Student: A tryptophan sits among leucines, phenylalanines and polar residues on the helices of this site. The target is an Hpt domain-containing protein from the Bacteroidota/Chlorobiota group, possibly just one domain of it: MSNPSSIPYRLPDTLPTDPVLADLLPLFTQQWLSDLHDAHSLFVTKSDPEALYRLGHTIKGSFAQFGFTHLAPLGKDIMECSKSGDWEGAQVLLKHLEDLLGELQKRL

The binder is a nanobody, numbered sequentially rather than by an antibody scheme, and it starts as: QVQLVESGGALVQPGGSLRLSCAASGFVLLTANLRWYRQAPGKEREWVAGMRSDSGYTSYEDSVKGRFTISRDDARNTVYLQMNSLKPEDTAVYYCNVRFLREYWGQGTQVTVSS

Computed backbone of the complex, before any changes:
């Protein structure tokens, strides 16, 4: 039985093999890193629960389309932060995503 | 630097067909909500068609339902609007719109339906 040392938010061991997804992945990663820079403005400045919920939903959906199923829980947890008004928790999760995407970018 | 470039607008007779294209650069369309809007002279810009990012679900303004079809080619990072059975009231500048975390607009392409 494998050691469950990994946390639920992690990159897959293998990247997508579908040629369309593989070709889009560098642009997708750059786009997300850029958008995460702007995410502070989108939810912190406005304190908008609906925007935070949409952000979490977008994370869950868009990474799932690339086969990054271990990032779906991160998006789901941000959606929960929106429901509970946990802005600090959302910021921690977004920083974690940014760190993971930085790691991904190095592999591309 | 996101760019959306519409093309395919033309002068066409009533009953004719056109296909509009919107090619995206600097942005991945696969994961974005995709929309077409149009603006006739002296009128407000109005929503025409949309495709949701999460499901690919398409929706249409009532006056174009059954005549217009939105579609996407992920390999070309391009969204299309197929317009059939065109009428003079479809005359407008058509705009591509994409929304991920932010909203982006193209420059528009002119469609003119006239005999």
């Amino acid at each position: 039985m494998s050691n469950p040392s990994s946390i639920p938010y992690r990159l897959p061991d293998t990247l997508p093999t579908d040629p369309v997804l593989a070709d889009l992945l560098p642009l997708f990663t750059q786009q997300w890193l850029s958008d995460l820079h702007d995410a502070h403005s989108l939810f912190v400045t406005k304190s908008d629960p609906e925007a935070l919920y949409r952000l979490g939903h977008t994370i869950k959906g868009s990474f799932a389309q690339f086969g990054f199923t271990h990032l779906a829980p991160l998006g789901k947890d941000i959606m929960e932060c929106s429901k509970s008004g946990d802005w600090e928790g959302a910021q921690v999760l977004l920083k974690h995503l940014e760190d993971l995407l930085g790691e991904l970018q190095k592999r591309l | 630097q996101v760019q959306l470039v519409e093309s395919g607008g033309a002068l066409v007779q009533p009953g004719g067909s056109l296909r509009l294209s919107c090619a995206a650069s600097g942005f991945v369309l696969l994961t974005a909500n995709l929309r077409w809007y149009r603006q006739a002279p002296g009128k407000e810009r109005e929503w025409v068609a949309g495709m949701r990012s999460d499901s690919g679900y398409t929706s249409y303004e009532d006056s174009v339902k059954g005549r217009f079809t939105i579609s996407r080619d992920d390999a070309r990072n391009t969204v299309y609007l197929q317009m059939n059975s065109l009428k003079p009231e479809d005359t407008a500048v058509y705009y591509c719109n994409v929304r991920f975390l932010r909203e982006y607009w193209g420059q528009g392409t002119q469609v003119t339906v006239s005999s």

How do they meet?

Tutor: Every structure and binding verdict here comes from computation, not experiment. That tryptophan, target W32, touches F100 and L101 of the binder's CDR3, while binder R102 pairs with target D38. In CDR1, binder F27 rests against target Q31, and binder V28, L30 and T31 cover a patch formed by target L24, L27, F28 and F66. Each step mutates the parent sequence, meaning the best design so far, and is compared with it.

Student: What does T31→F + Y104→W do to the binder?

Tutor: It is predicted to impair binding severely. Binder T31 fits against target F28, S62 and F66, while Y104 only grazes target D35. The variant has no reliable placement. Phenylalanine may crowd the threonine's spot, but the two mutations cannot be separated.

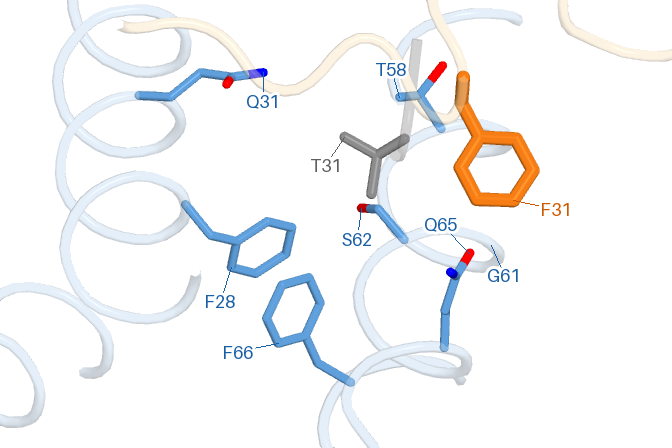
T31→F near target F28, S62 and F66, with the old side chain gray, the new one orange and target residues blue. The close-ups each come from a single predicted structure, whose polar contacts are dashed; some don't hold up in repeat predictions, and the text doesn't count them.

Student: And T31→I alone?

Tutor: It is predicted to be tolerated, without a gain, so the parent sequence stays. Isoleucine touches the same target F28, S62 and F66, and binder L30 adds contact with target Q65. The threonine hydroxyl appears dispensable.

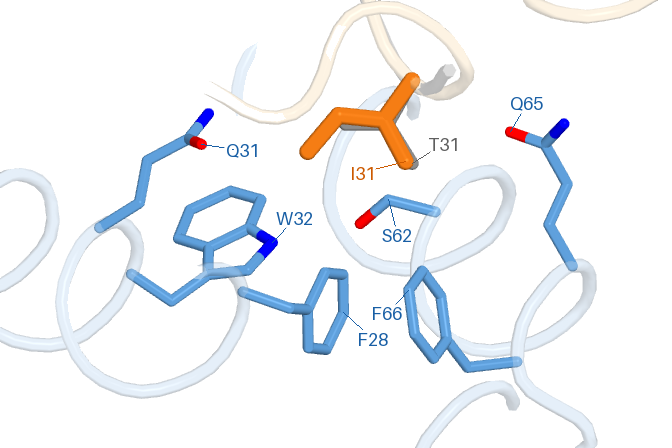
T31→I beside target F28, S62 and F66.

Student: What about L101→E?

Tutor: Predicted affinity falls sharply. The leucine lies against target W32, D35 and L55, and with glutamate no dependable complex emerges. A carboxylate would probably be partly buried and repelled by target D35.

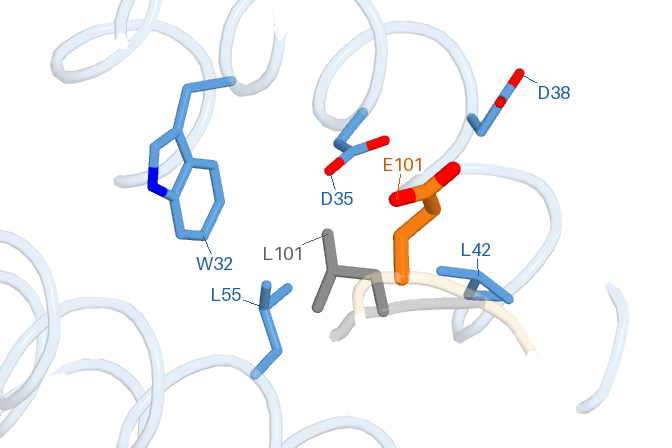
L101→E laid onto the parent's pose, near target W32, D35 and L55.

Student: How does R102→K fare?

Tutor: It is predicted to improve binding and enters the parent sequence. Lysine and arginine both form a salt bridge with target D38, so the contacts do not explain the difference.

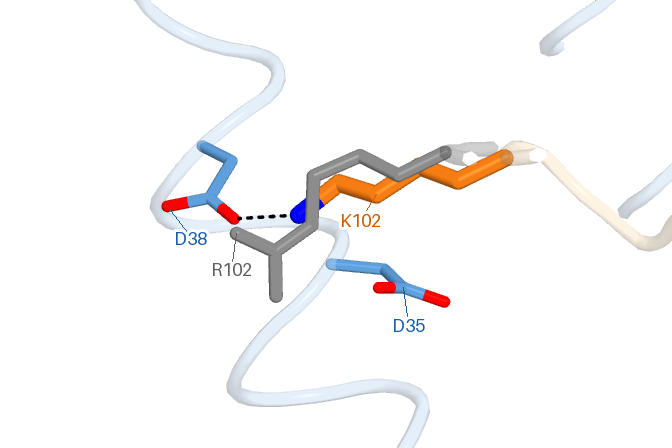
R102→K with target D35 and D38.

Student: What happens with T31→W + L101→A?

Tutor: The pair is predicted to be highly damaging. Binder T31 now meets target F28, S62, Q65 and F66, and L101 meets target W32, D35, L55 and T58, but the variant finds no convincing pose. Tryptophan could overfill one spot, alanine could underfill the other, or both.

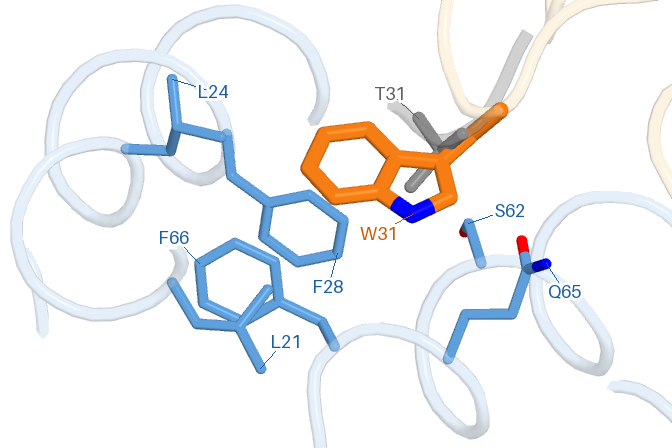
T31→W near target F28, S62, Q65 and F66.

Student: And L30→N?

Tutor: That variant is predicted to bind far more weakly. Binder L30 leans on target L24 and F66, and its backbone hydrogen-bonds to target Q65. With asparagine the pose becomes uncertain. The backbone groups remain available, so the likely problem is a polar amide facing a greasy surface.

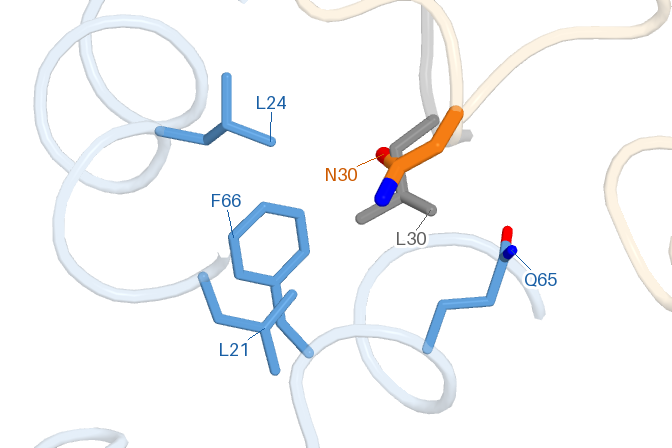
L30→N laid onto the parent's pose, near target L24, Q65 and F66.

Student: What does V28→N do?

Tutor: Predicted affinity drops steeply, and the binder cannot be placed with confidence. Its valine touches target L27 and F28, with a backbone hydrogen bond to target Q31. Asparagine is similar in size, which suggests that nonpolar character matters here.

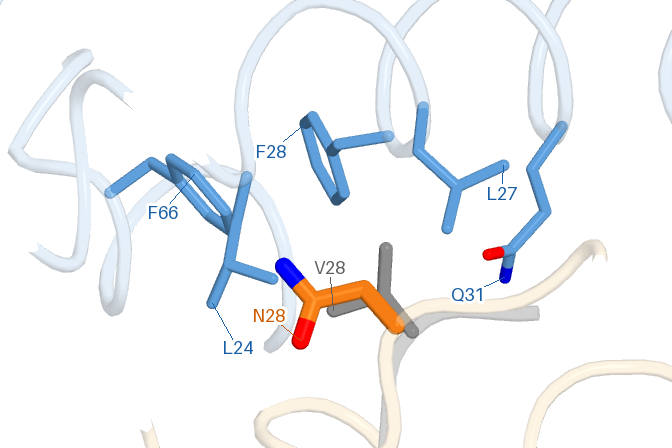
V28→N laid onto the parent's pose, near target L27, F28 and Q31.

Student: What about S53→Y, in CDR2?

Tutor: It is predicted to impair binding. Tyrosine keeps the serine's backbone hydrogen bond to target Q65 and adds contact with target G61. Binder F100 gains target D35, while binder T31 loses target Q65. The ring may nudge the loops out of place, so extra contact need not help.

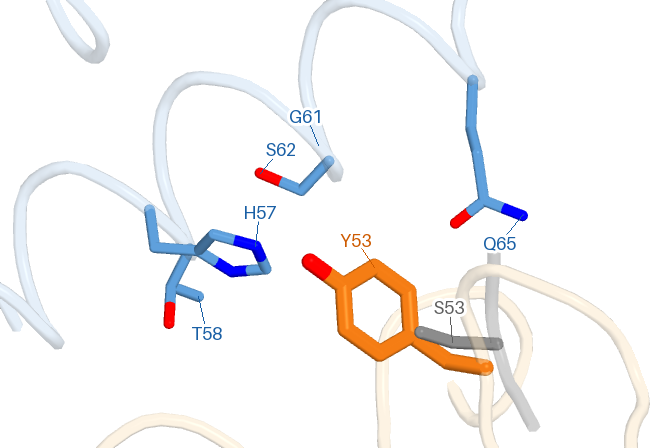
S53→Y beside target G61 and Q65.

Student: And F27→G?

Tutor: Predicted affinity falls. The phenylalanine rests on target Q31, whereas glycine merely brushes target L27 and Q31. Binder V28 picks up target L24, but binder F100 loses target W32, T58 and S62. Removing a CDR1 side chain seems to disturb how CDR3 sits.

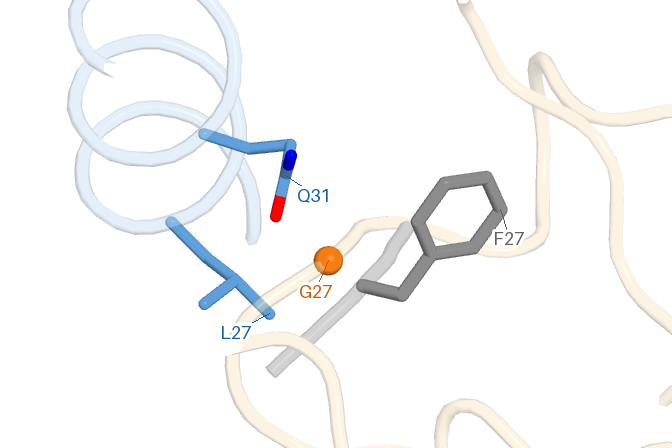
F27→G with target L27 and Q31.

Student: How does F27→L compare?

Tutor: It is predicted to be advantageous and joins K102 in the parent sequence. Leucine makes only glancing contact with target L27 and Q31, so direct packing does not account for the gain. Unlike glycine, it costs binder F100 nothing, perhaps because it still supports the loops.

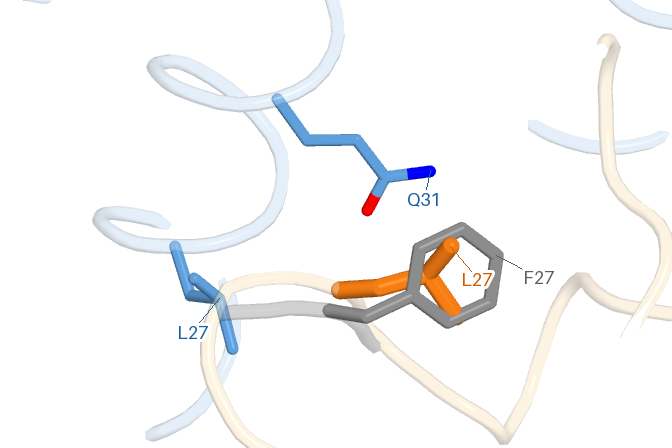
F27→L with target L27 and Q31.

Student: What comes of F100→L?

Tutor: Predicted binding is essentially unchanged, and phenylalanine stays. The ring spans target Q31, W32, T58 and S62, while leucine keeps only T58. Binder L30 also loses target L24 and its hydrogen bond to target Q65. The contacts leave it unclear why this costs so little.

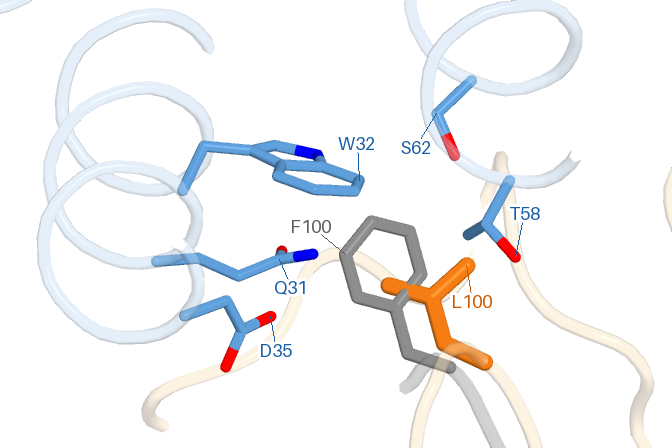
F100→L among target Q31, W32, T58 and S62.

Student: And G26→A + T31→F?

Tutor: Together they are predicted to impair binding greatly, leaving no trustworthy pose. In the parent sequence, G26 only skims target L27 and Q31, while T31 nestles against target F28, S62, Q65 and F66. An aromatic ring at binder position 31 is again suspect, though it again has a companion mutation.

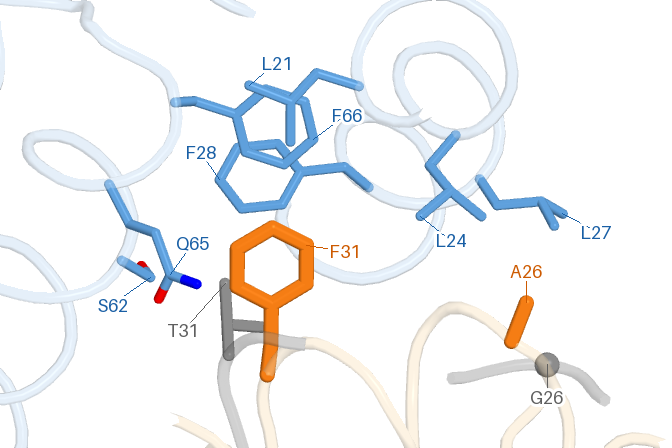
T31→F + G26→A with target L27, F28, S62, Q65 and F66.

Student: What does L27→Q do in the binder?

Tutor: It is predicted to be very damaging. Although the leucine hardly touches target L27 and Q31, glutamine leaves the complex without a settled arrangement. Even glycine keeps a pose, so lost bulk is an incomplete explanation. A polar group may be unwelcome beside the hydrophobic patch.

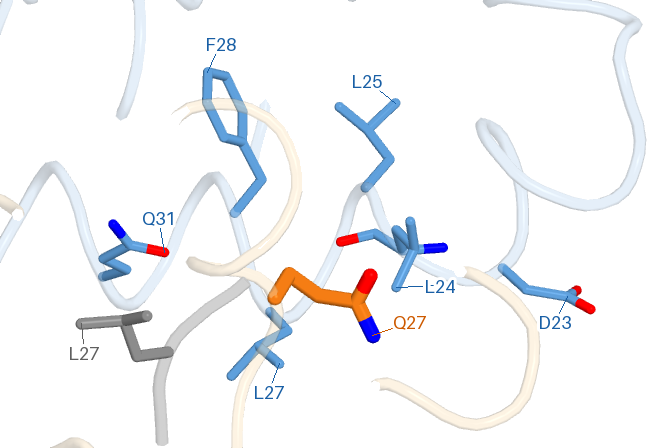
Binder L27→Q laid onto the parent's pose, near target L24, L27 and Q31.

Student: What about K102→R?

Tutor: The reversal is predicted to be neutral, so lysine remains. Lysine lies against target D38 and forms the salt bridge, whereas arginine now makes no consistent target contact. Binder L27 gains contact with target Q31. Lysine's earlier advantage may therefore be modest or depend on the surrounding sequence.

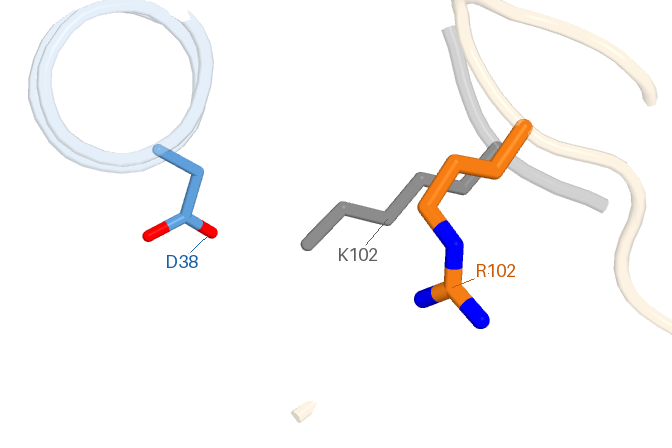
K102→R with target D38.

Student: And L27→S + T31→R?

Tutor: Predicted affinity plunges, and no credible pose remains. Serine replaces the leucine that skims target L27 and Q31, while arginine brings a long, charged chain to the spot by target F28, S62, Q65 and F66. Either could be responsible.

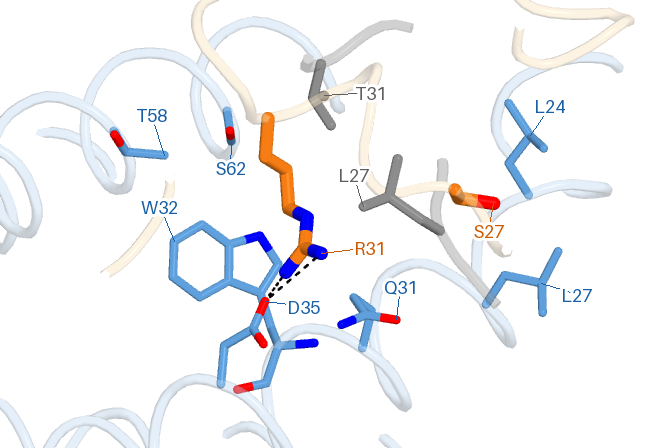
Binder T31→R + L27→S with target L24, L27, Q31 and S62.

Student: How does T31→I behave in the present parent sequence?

Tutor: It is again predicted to be tolerated, and is not kept. Isoleucine preserves the threonine's contacts with target F28, S62, Q65 and F66, while binder L30 loses target L24. There seems to be room for a slightly larger branched residue, but no reward.

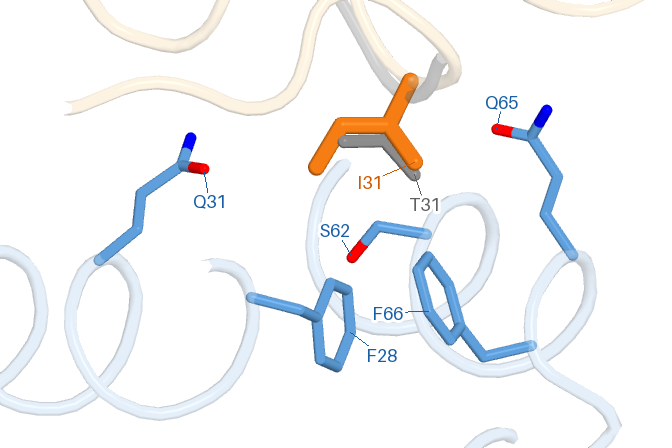
T31→I among target F28, S62, Q65 and F66.

Student: What about T31→V + L101→V?

Tutor: This variant is predicted to bind more tightly and becomes the parent sequence. Binder V31 keeps all the threonine's partners, and V101 retains target W32, D35 and L55 but gives up T58. Binder L27 gains target Q31, and binder L30 loses target L24. Swapping a hydroxyl for a methyl plausibly suits the aromatic neighbours, but neither valine can be credited alone.

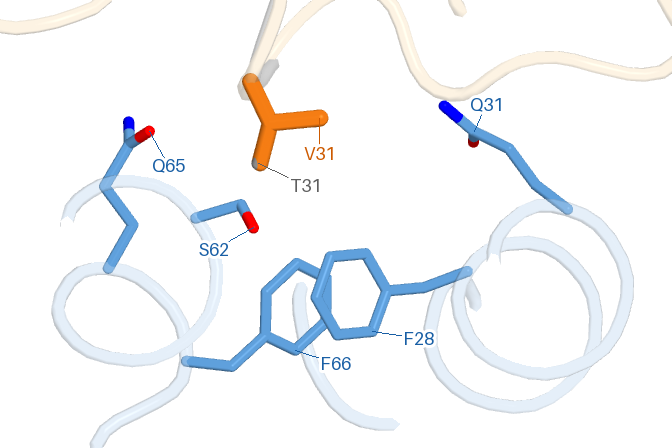
T31→V among target F28, S62, Q65 and F66.

Student: And V28→N + V101→G?

Tutor: They are predicted to be severely damaging, with no reliable docking. Binder V28 covers target L24, L27 and F28, and V101 covers target W32, D35 and L55. V28→N already has a large effect alone in an earlier parent sequence, so glycine's share is unknown.

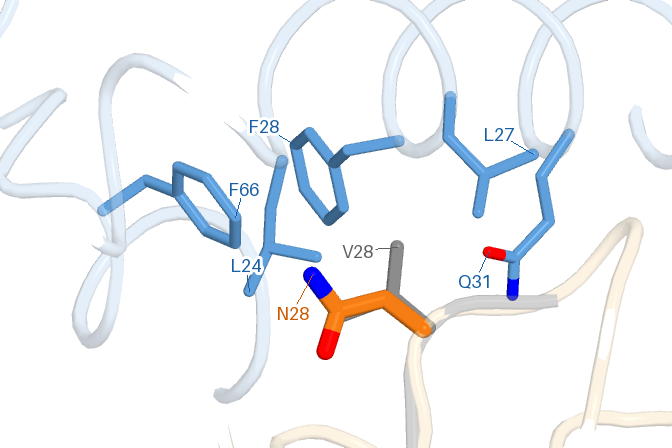
V28→N laid onto the parent's pose, near target L24, L27 and F28.

Student: What do S53→V + F100→V do?

Tutor: The variant is predicted to bind much more weakly. Binder V53 loses the serine's backbone hydrogen bond to target Q65 and only brushes target G61, S62 and Q65. Binder V100 keeps target W32 but loses Q31, T58 and S62. Both loops give up contact, so the blame cannot be assigned.

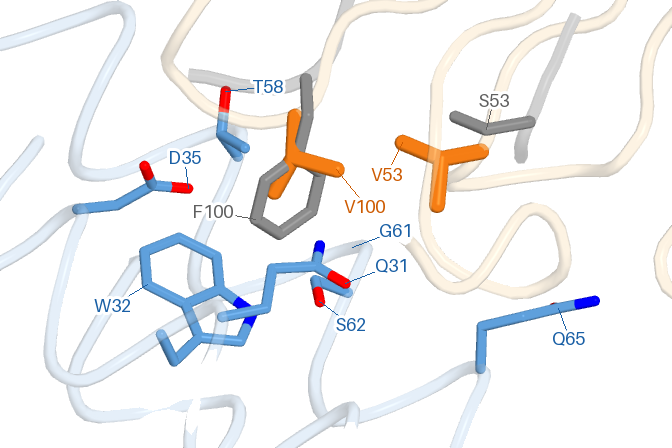
F100→V + S53→V with target W32, T58, G61, S62 and Q65.

Student: Which design comes out best overall?

Tutor: The one carrying F27→L + T31→V + L101→V + R102→K. It has a confidently modelled interface and is predicted to bind far more tightly than the start: QVQLVESGGALVQPGGSLRLSCAASGLVLLVANLRWYRQAPGKEREWVAGMRSDSGYTSYEDSVKGRFTISRDDARNTVYLQMNSLKPEDTAVYYCNVRFVKEYWGQGTQVTVSS

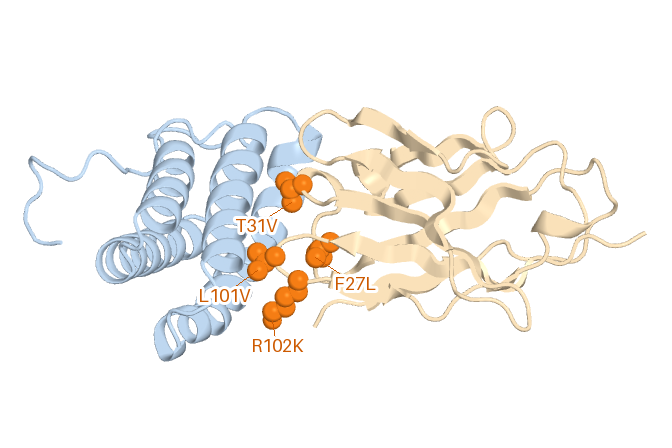
The final complex, with the target pale blue, the binder pale orange and side chains that differ from the start as orange spheres.

Student: So what does this target want from a binder?

Tutor: The predictions favor compact hydrophobic side chains across the middle of the site. In CDR1, that means valine at 28 against target L24, L27 and F28, and leucine at 30, whose backbone bonds to target Q65. Binder position 31, by target F28 and F66, accepts threonine, isoleucine or valine. At binder position 27, leucine does best despite its light contact.

In CDR3, they favor phenylalanine or leucine at 100, valine or leucine at 101 against target W32 and L55, and a positive residue at 102 facing target D38, with a tentative preference for lysine. In CDR2, serine at 53 is preferred, with its backbone bonded to target Q65.

The things to avoid are polar amides at binder positions 27, 28 and 30, glycine at 27, tyrosine at 53, and a negative charge at 101 beside target D35. Large residues at binder position 31 and very small ones at 101 also look risky, though that evidence comes only from paired mutations.